The target was the growth inhibitor PemK from Actinomycetes, possibly a single domain of the full protein.

Target sequence: MAAMASPPGDFLGPLDPAYAPDPDGDPDPGEVVWAEVPYEDDPRQGKDRPVLVVGDDGPWLLGMYLTSKDHDRDHEQERRAGRLWVDVGPGGWDSKGRPSEVRVNRVVRVDPATVRREGAVLARDRWDEVMAAWAPVSRGRAGRG

Starting minibinder: QLDEEDEELLREFKEEFEKVLARFEDSPRAEEYRALFREYFEDLRSLLAKGFSRSLAKQLFDFKKNEAEERMRAAQ

Co-folded model of the target and the binder:
Amino acid sequence: MAAMASPPGDFLGPLDPAYAPDPDGDPDPGEVVWAEVPYEDDPRQGKDRPVLVVGDDGPWLLGMYLTSKDHDRDHEQERRAGRLWVDVGPGGWDSKGRPSEVRVNRVVRVDPATVRREGAVLARDRWDEVMAAWAPVSRGRAGRG
Amino acid sequence: QLDEEDEELLREFKEEFEKVLARFEDSPRAEEYRALFREYFEDLRSLLAKGFSRSLAKQLFDFKKNEAEERMRAAQ
């Protein structure tokens, strides 16, 4: 397979996905997949992370990445300014059962051909909380114009 | 609907928003800031009224307050 072009930067447009995690076809909103997430301050580098699918933008999946509260947070606590995290508990994306959180105010684009799927799904009640946190944050971004 | 603990939390949020607004009361944009924080407060109230957790409301409150405060300070 030919090398794929890197996705464009972060997505800043509106989201209105319907929760529909379905193992058939492309990843759907509500599924958690593994993908390379670029660092905000150095997008030539990144980290492999669980990513909640929240929609698509043309050829790209749109996602919000997850991190465990016990492992990755210790190194990033000093860099939490300007980041909105929503607790989502444990799930199939973490075999050690560690509680996770979703970064809500950064929507990344990922190439669907490069994601790895293990069938993990964010529960509906957690999905509802993530979307409820995103909605007021998205209005703030829209009002900056 | 909102229970007594939800109402207490909302009073705390409003008190903190008013402290921030007081620091910018002489700004020519003070009315814009008051409208912004009124919108934030209604969003937080709506979350709790819909049955979302107080933990979520606190996370959103901290984020919105700090983000707005930083922008308001930078615009001085």

The starting site centered on a target helix bearing D128, E129, A132, A133, P136, V137 and R139, and extended to the stretch from G82 to D87. The binder met it with its second and third helices and the loop between them. All structures, and all judgments of whether binding rose, fell or held, were computed rather than measured. Each variant was compared with the best design so far, called the reference.

## Variant 1

D43->K with E67->N scored far below the reference, and no reliable complex emerged. In the second helix, binder D43 had rested on target P136 and formed a salt bridge with R139, whereas E67 had no stable contact. Lysine probably turned that attraction into repulsion, although neither swap was tested alone.

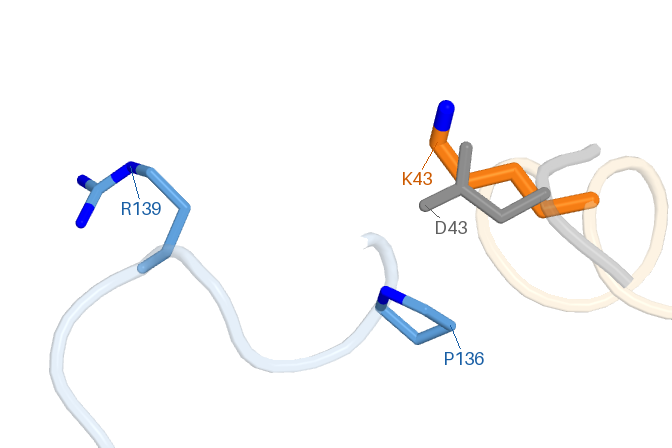
D43->K near target P136 and R139, with the old side chain gray, the new one orange and target residues blue. Only one of the repeated predictions is pictured each time, with dashes for its possible hydrogen bonds; some don't hold up in repeat predictions, and the text doesn't count them.

## Variant 2

D62->E left the score essentially unchanged. Neither acid at this third-helix position engaged the target. The salt bridge between binder E39 and target R139 disappeared without evident cost, suggesting that it was dispensable.

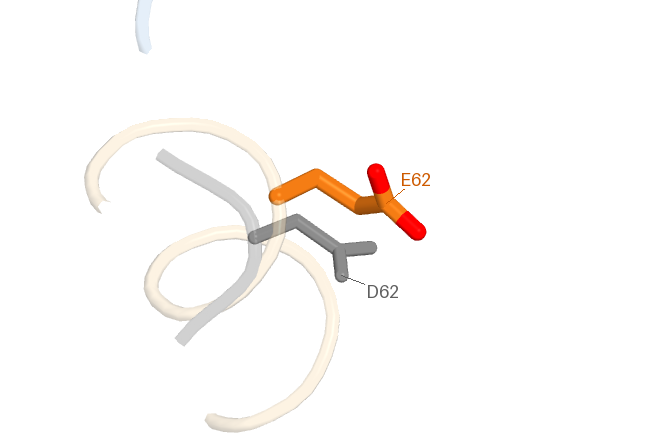
D62->E, with no target residue near enough to be drawn.

## Variant 3

D43->K with R71->E was inferior by the score, and its binding mode was unresolved. Binder R71 had made no steady contact, so the likelier cause was again a positive charge replacing the acid paired with target R139.

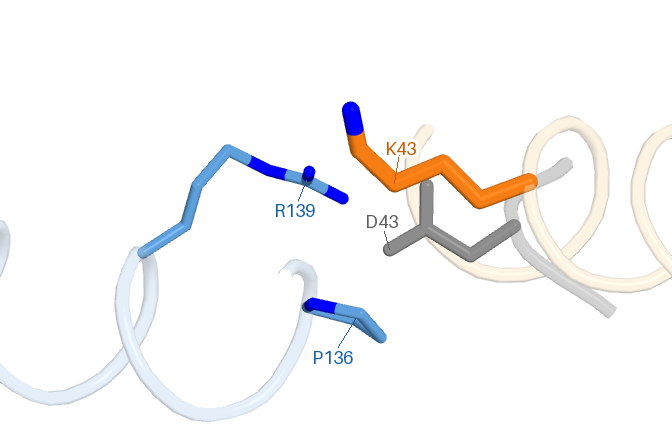
D43->K near target P136 and R139, with the variant laid onto the earlier pose.

## Variant 4

E39->Q with L60->F had a strongly negative predicted effect and could not be placed reliably. Glutamine removed the charge that paired with target R139, a bridge lost harmlessly in variant 2. Suspicion therefore fell on the third helix, where binder L60 had fitted against target L84 and P136 and an aromatic ring may have been too bulky.

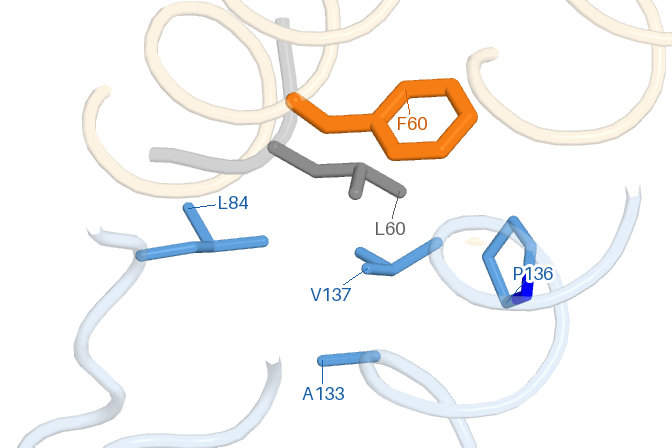
L60->F beside target L84, A133, P136 and V137.

## Variant 5

F63->G with K64->Q was predicted to bind more weakly, in an uncertain orientation. Binder F63 had lain against target G82, R83, L84, N105 and V137, while K64 had hydrogen-bonded to the P136 backbone. Glycine removed the whole ring and generally weakens helices, making it a plausible but unisolated cause.

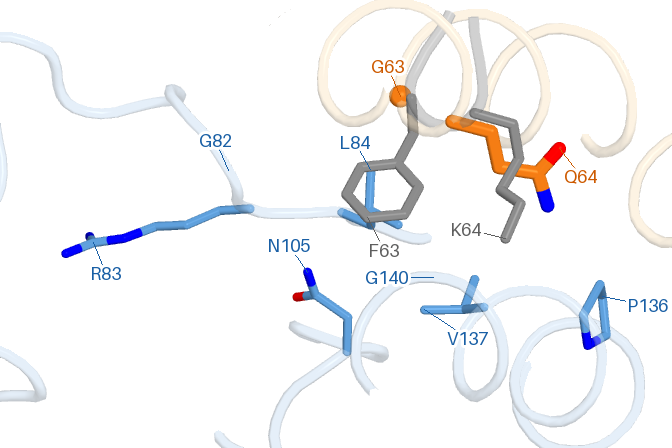
F63->G and K64->Q near target G82, R83, L84, N105, P136, V137 and G140.

## Variant 6

R71->D scored about level with the reference, which was kept. Neither side chain, late in the third helix, held a target contact. Binder L60 gained packing on target A133, while the E39 salt bridge and the K64 hydrogen bond were lost, so neither polar link appeared essential.

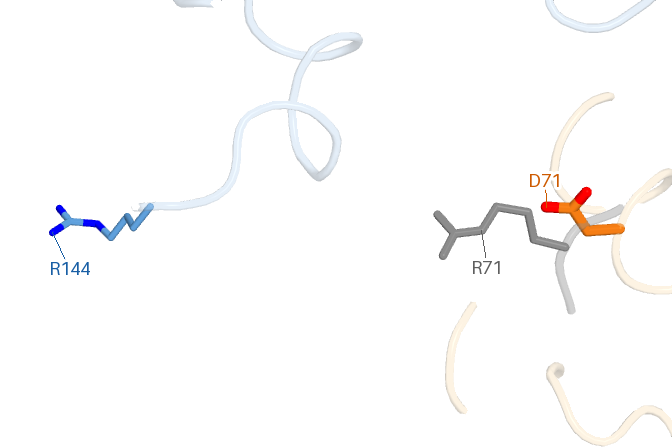
R71->D near target R144.

## Variant 7

D43->S with F52->L was predicted to destabilize the complex severely, leaving no dependable arrangement. Serine could not reproduce the salt bridge to target R139. Leucine offered less surface than binder F52, the loop residue that had covered target D128, E129 and A132. Either loss could have been responsible.

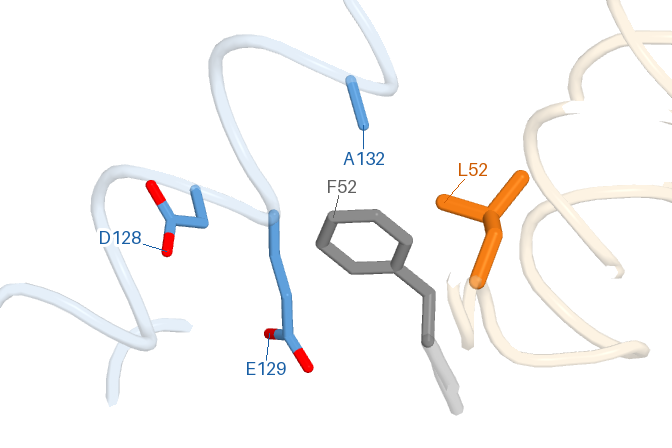
F52->L beside target D128, E129 and A132.

## Variant 8

F63->M alone scored far below the reference and gave no well-defined complex. Methionine preserved hydrophobicity but was flexible and lacked a flat face. The patch around target G82, L84 and V137 therefore seemed to need the shape of the ring as well as its nonpolar character.

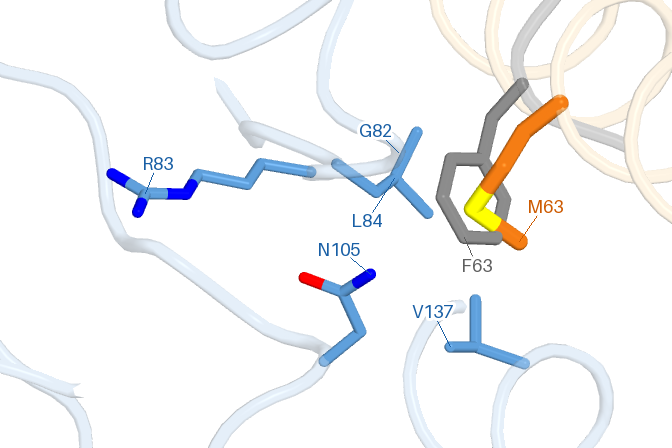
F63->M among target G82, R83, L84, N105 and V137.

## Variant 9

N66->F was predicted to bind more tightly and became the reference. The binder's asparagine had made no lasting contact, whereas phenylalanine lay against target A81 and G82. Sitting one helical turn from binder F63, it probably extended the buried surface over a loop whose small residues let a ring approach closely.

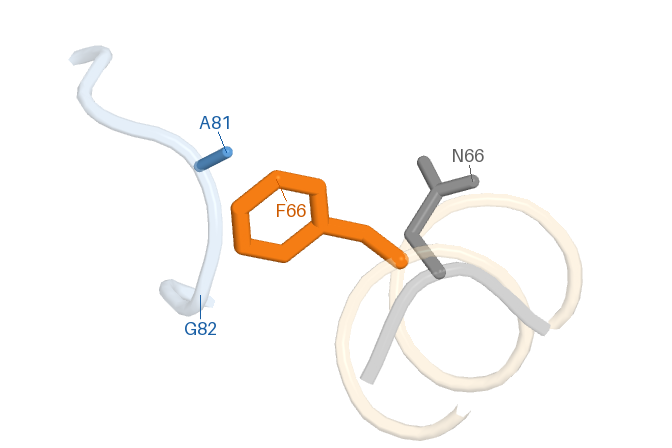
N66->F beside target A81 and G82.

## Variant 10

For A68->D, the predicted effect was strongly negative, and the binder's placement became uncertain. Alanine at this third-helix position had no steady target contact, so lost contacts did not explain the result. Aspartate may have strained the helix or introduced a charge with no partner in this pose.

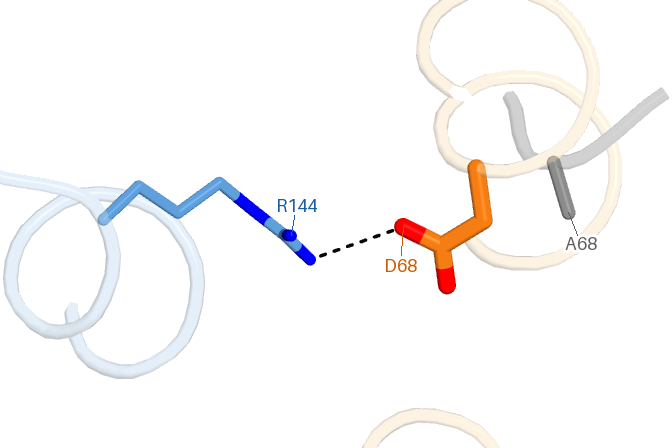
A68->D near target R144.

## Variant 11

Q59->N with R71->D was superior by the score, and both swaps were carried forward. In the reference, binder Q59 only brushed target L84 through D87, while the shorter asparagine hydrogen-bonded to the W85 backbone. Position 71 gave up a slight touch on target G140. Binder L56 and L60 gained packing on target A133 and L84, respectively. R71->D had been neutral in an earlier background, which pointed to N59 without proving its role.

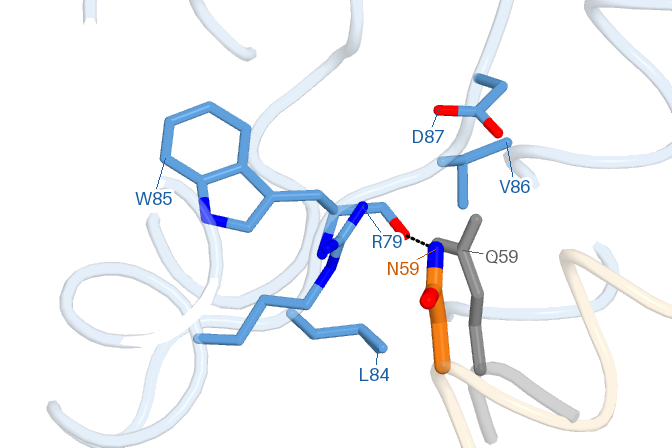
Q59->N near target R79, L84, W85, V86 and D87.

## Variant 12

R29->Q, E32->K, L56->M and L60->Y together were predicted to bind far more weakly, with no trustworthy pose. The first two positions had not engaged the target. Binder L56 had packed against target E129 and A133, and L60 against L84, A133 and P136. As in variant 4, a ring at position 60 may have crowded the interface, but the four swaps could not be separated.

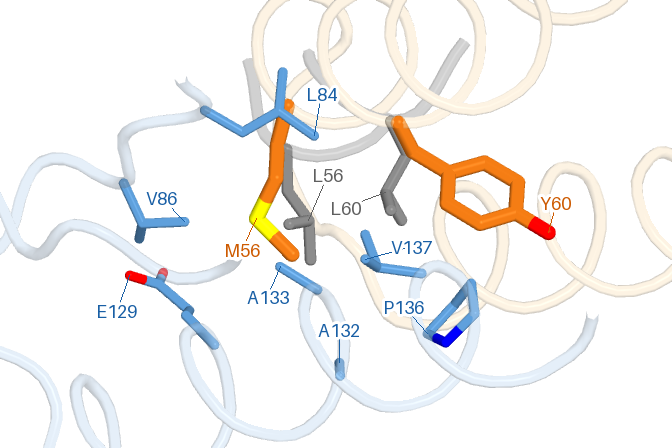
L56->M and L60->Y near target L84, V86, E129, A132, A133, P136 and V137.

## Variant 13

F13->L with N59->Q scored far below the reference. The interface did not explain this, since glutamine kept the hydrogen bond to the target W85 backbone and added bonds to D87. Position 13, in the binder's first helix, contacted the target in neither form, but a smaller residue there may have loosened the binder's own fold.

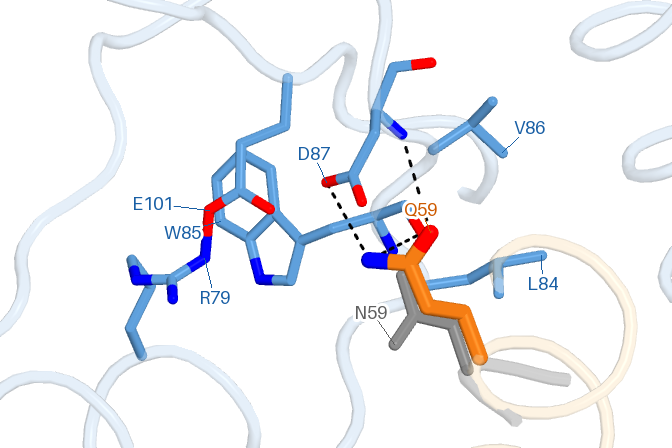
N59->Q near target R79, L84, W85, V86, D87 and E101.

## Variant 14

L56->F with F66->N had a neutral predicted effect and was not retained. Binder F56 exchanged contact with target E129 for V86 while keeping A133, and N66 gave up the packing on A81 and G82. The binder shifted, moving its F52 from target D128 and A132 to A133 and bringing its N59 against R79. The new contacts may have offset the lost ones.

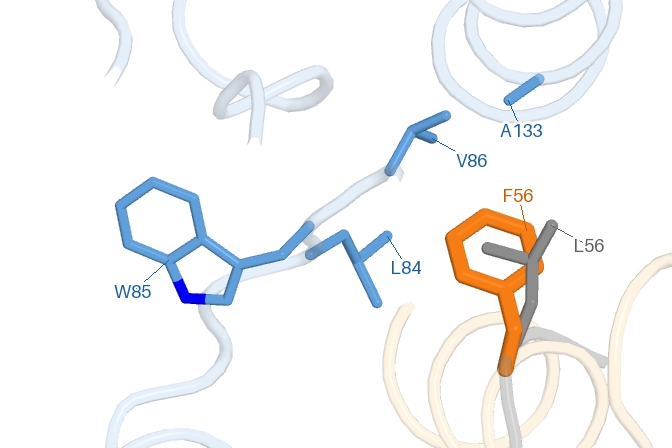
L56->F near target L84, W85, V86 and A133, with the old binder laid onto the new pose.

## Variant 15

E32->R with F52->M was inferior by the score. Position 32 stayed out of contact, while methionine kept only target A132 of the three residues that binder F52 had covered. Hydrogen bonds from the binder's S53 backbone to target E129 and from S55 to D87 also disappeared. The loop probably benefited from the broader ring.

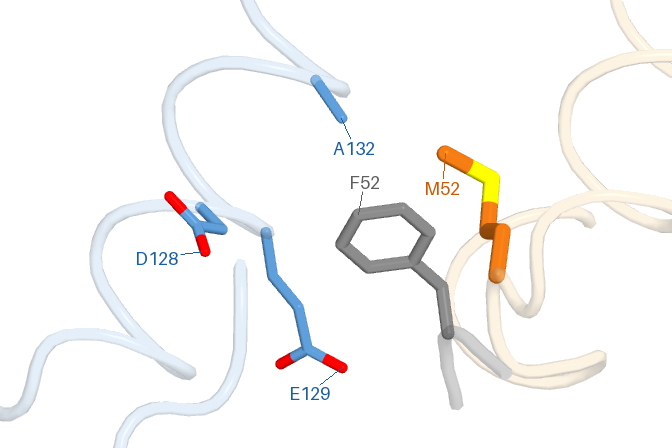
F52->M beside target D128, E129 and A132.

## Variant 16

L60->V with K64->L was predicted to stabilize the complex, and the pair entered the reference. Valine retained contact with target L84, A133 and P136, while leucine replaced a hydrogen bond to the P136 backbone with packing on the proline. Binder L36, E39 and Y40 gained packing on target R139, although the S53 and S55 hydrogen bonds and the L56 contact with target A133 were lost. Together, the swaps may have given a closer nonpolar fit around P136.

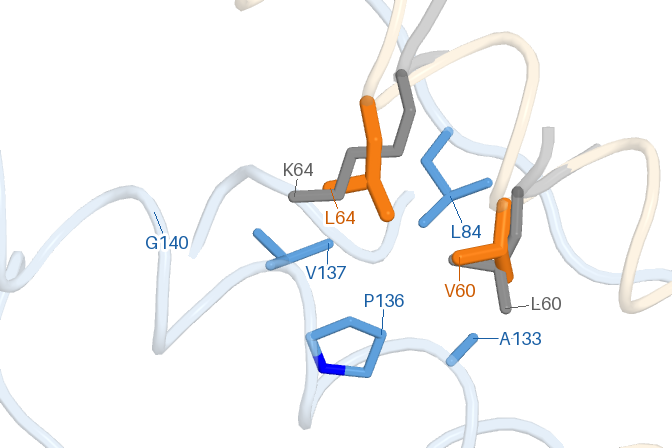
L60->V and K64->L near target L84, A133, P136, V137 and G140.

## Variant 17

With L36->D and E67->Q, predicted binding was about the same, so the reference stood. In the second helix, position 36 traded packing on target R139 for a salt bridge with R144. Position 67 lost its own bridge to R144 and only grazed G140 and R141. One ion pair had effectively replaced another, which may explain the tie.

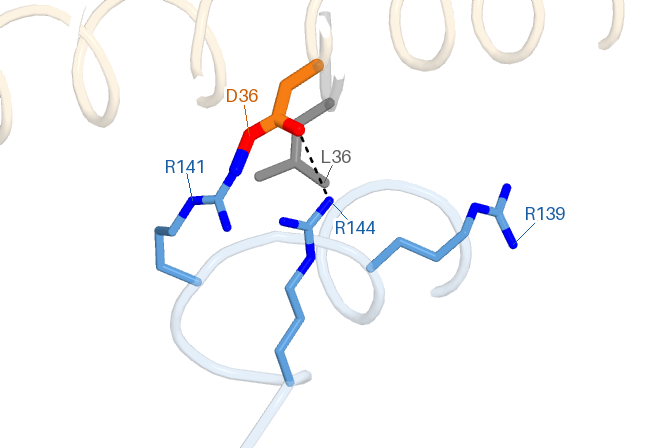
L36->D near target R139, R141 and R144.

## Variant 18

K19->A, L36->D, L47->M and A68->D together scored above the reference and were all carried forward. Position 19 made no target contact, and M47 only grazed target A132, where leucine had packed. In a shifted pose, binder D36 formed salt bridges with target R141 and R144, and D68 with R141. Binder E32 and Y33 also engaged R141, though R29 brought a like charge close. Binder E39 and Y40 lost their packing on target R139, and F63 on R83.

A68->D had scored poorly alone, and L36->D had been part of a neutral pair. Here they may have helped to form an acidic cradle for R141, but no swap could be credited individually.

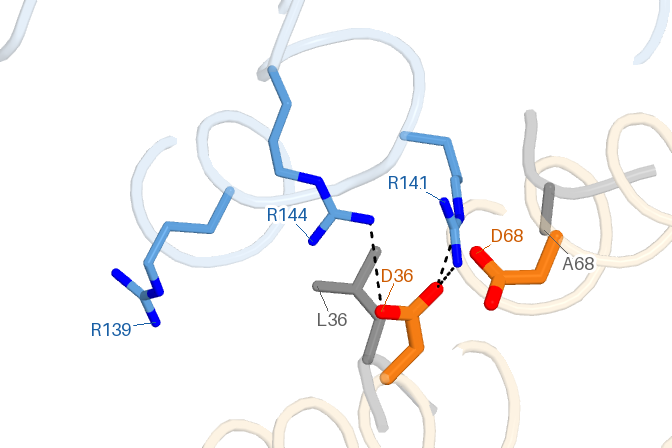
L36->D and A68->D near target R139, R141 and R144.

## Variant 19

D36->S, F52->W, L56->E and F63->L together were far inferior by the score, and no convincing complex formed. Serine removed the charge paired with target R141 and R144, and tryptophan enlarged the ring lying on D128, E129 and A132. Glutamate placed an acid where leucine had met target V86 and the acidic E129. Position 63 lost the ring that covered target R79, G82, L84 and V137. Any of these could have contributed.

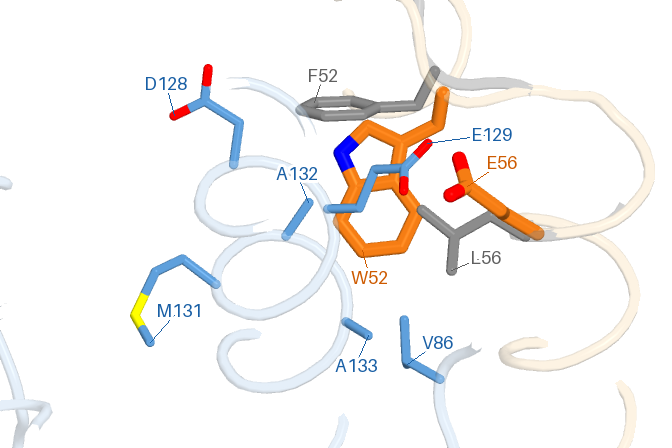
F52->W and L56->E near target V86, D128, E129, M131, A132 and A133, with the variant laid onto the earlier pose.

## What the predictions favored

Variant 18 was the best design, scoring far above the start with a confidently predicted interface. It carried K19->A, L36->D, L47->M, Q59->N, L60->V, K64->L, N66->F, A68->D and R71->D.

Final sequence: QLDEEDEELLREFKEEFEAVLARFEDSPRAEEYRADFREYFEDLRSMLAKGFSRSLAKNVFDFLKFEDEEDMRAAQ

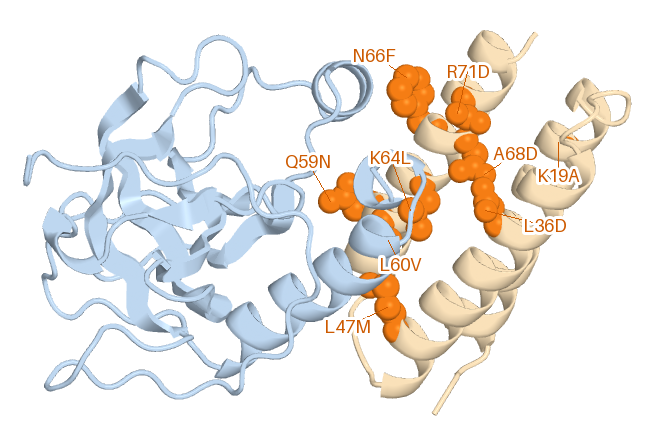
The final complex, with the target pale blue, the binder pale orange and side chains differing from the start shown as orange spheres.

The predictions favored a nonpolar center on the binder's third helix. F63 over target G82, L84 and V137 had the clearest support, followed by F66, which finally rested on R79 and R80. Aliphatic V60 and L64 suited target A133, P136 and V137. Binder F52 and L56 covered the region of target E129, and the short amide of N59 reached the W85 backbone.

Along the target's arginine-rich edge, the predictions favored acids: binder D43 at R139, D36 at R141 and R144, and E32, D68 and D71 at R141. Such charges appeared to depend on context, particularly D68, which scored poorly in an earlier design.

The predictions argued against losing the ring at binder position 63. On evidence from combined swaps only, they also disfavored lysine or serine at 43, aromatic bulk at 60, and replacing F52 or F13.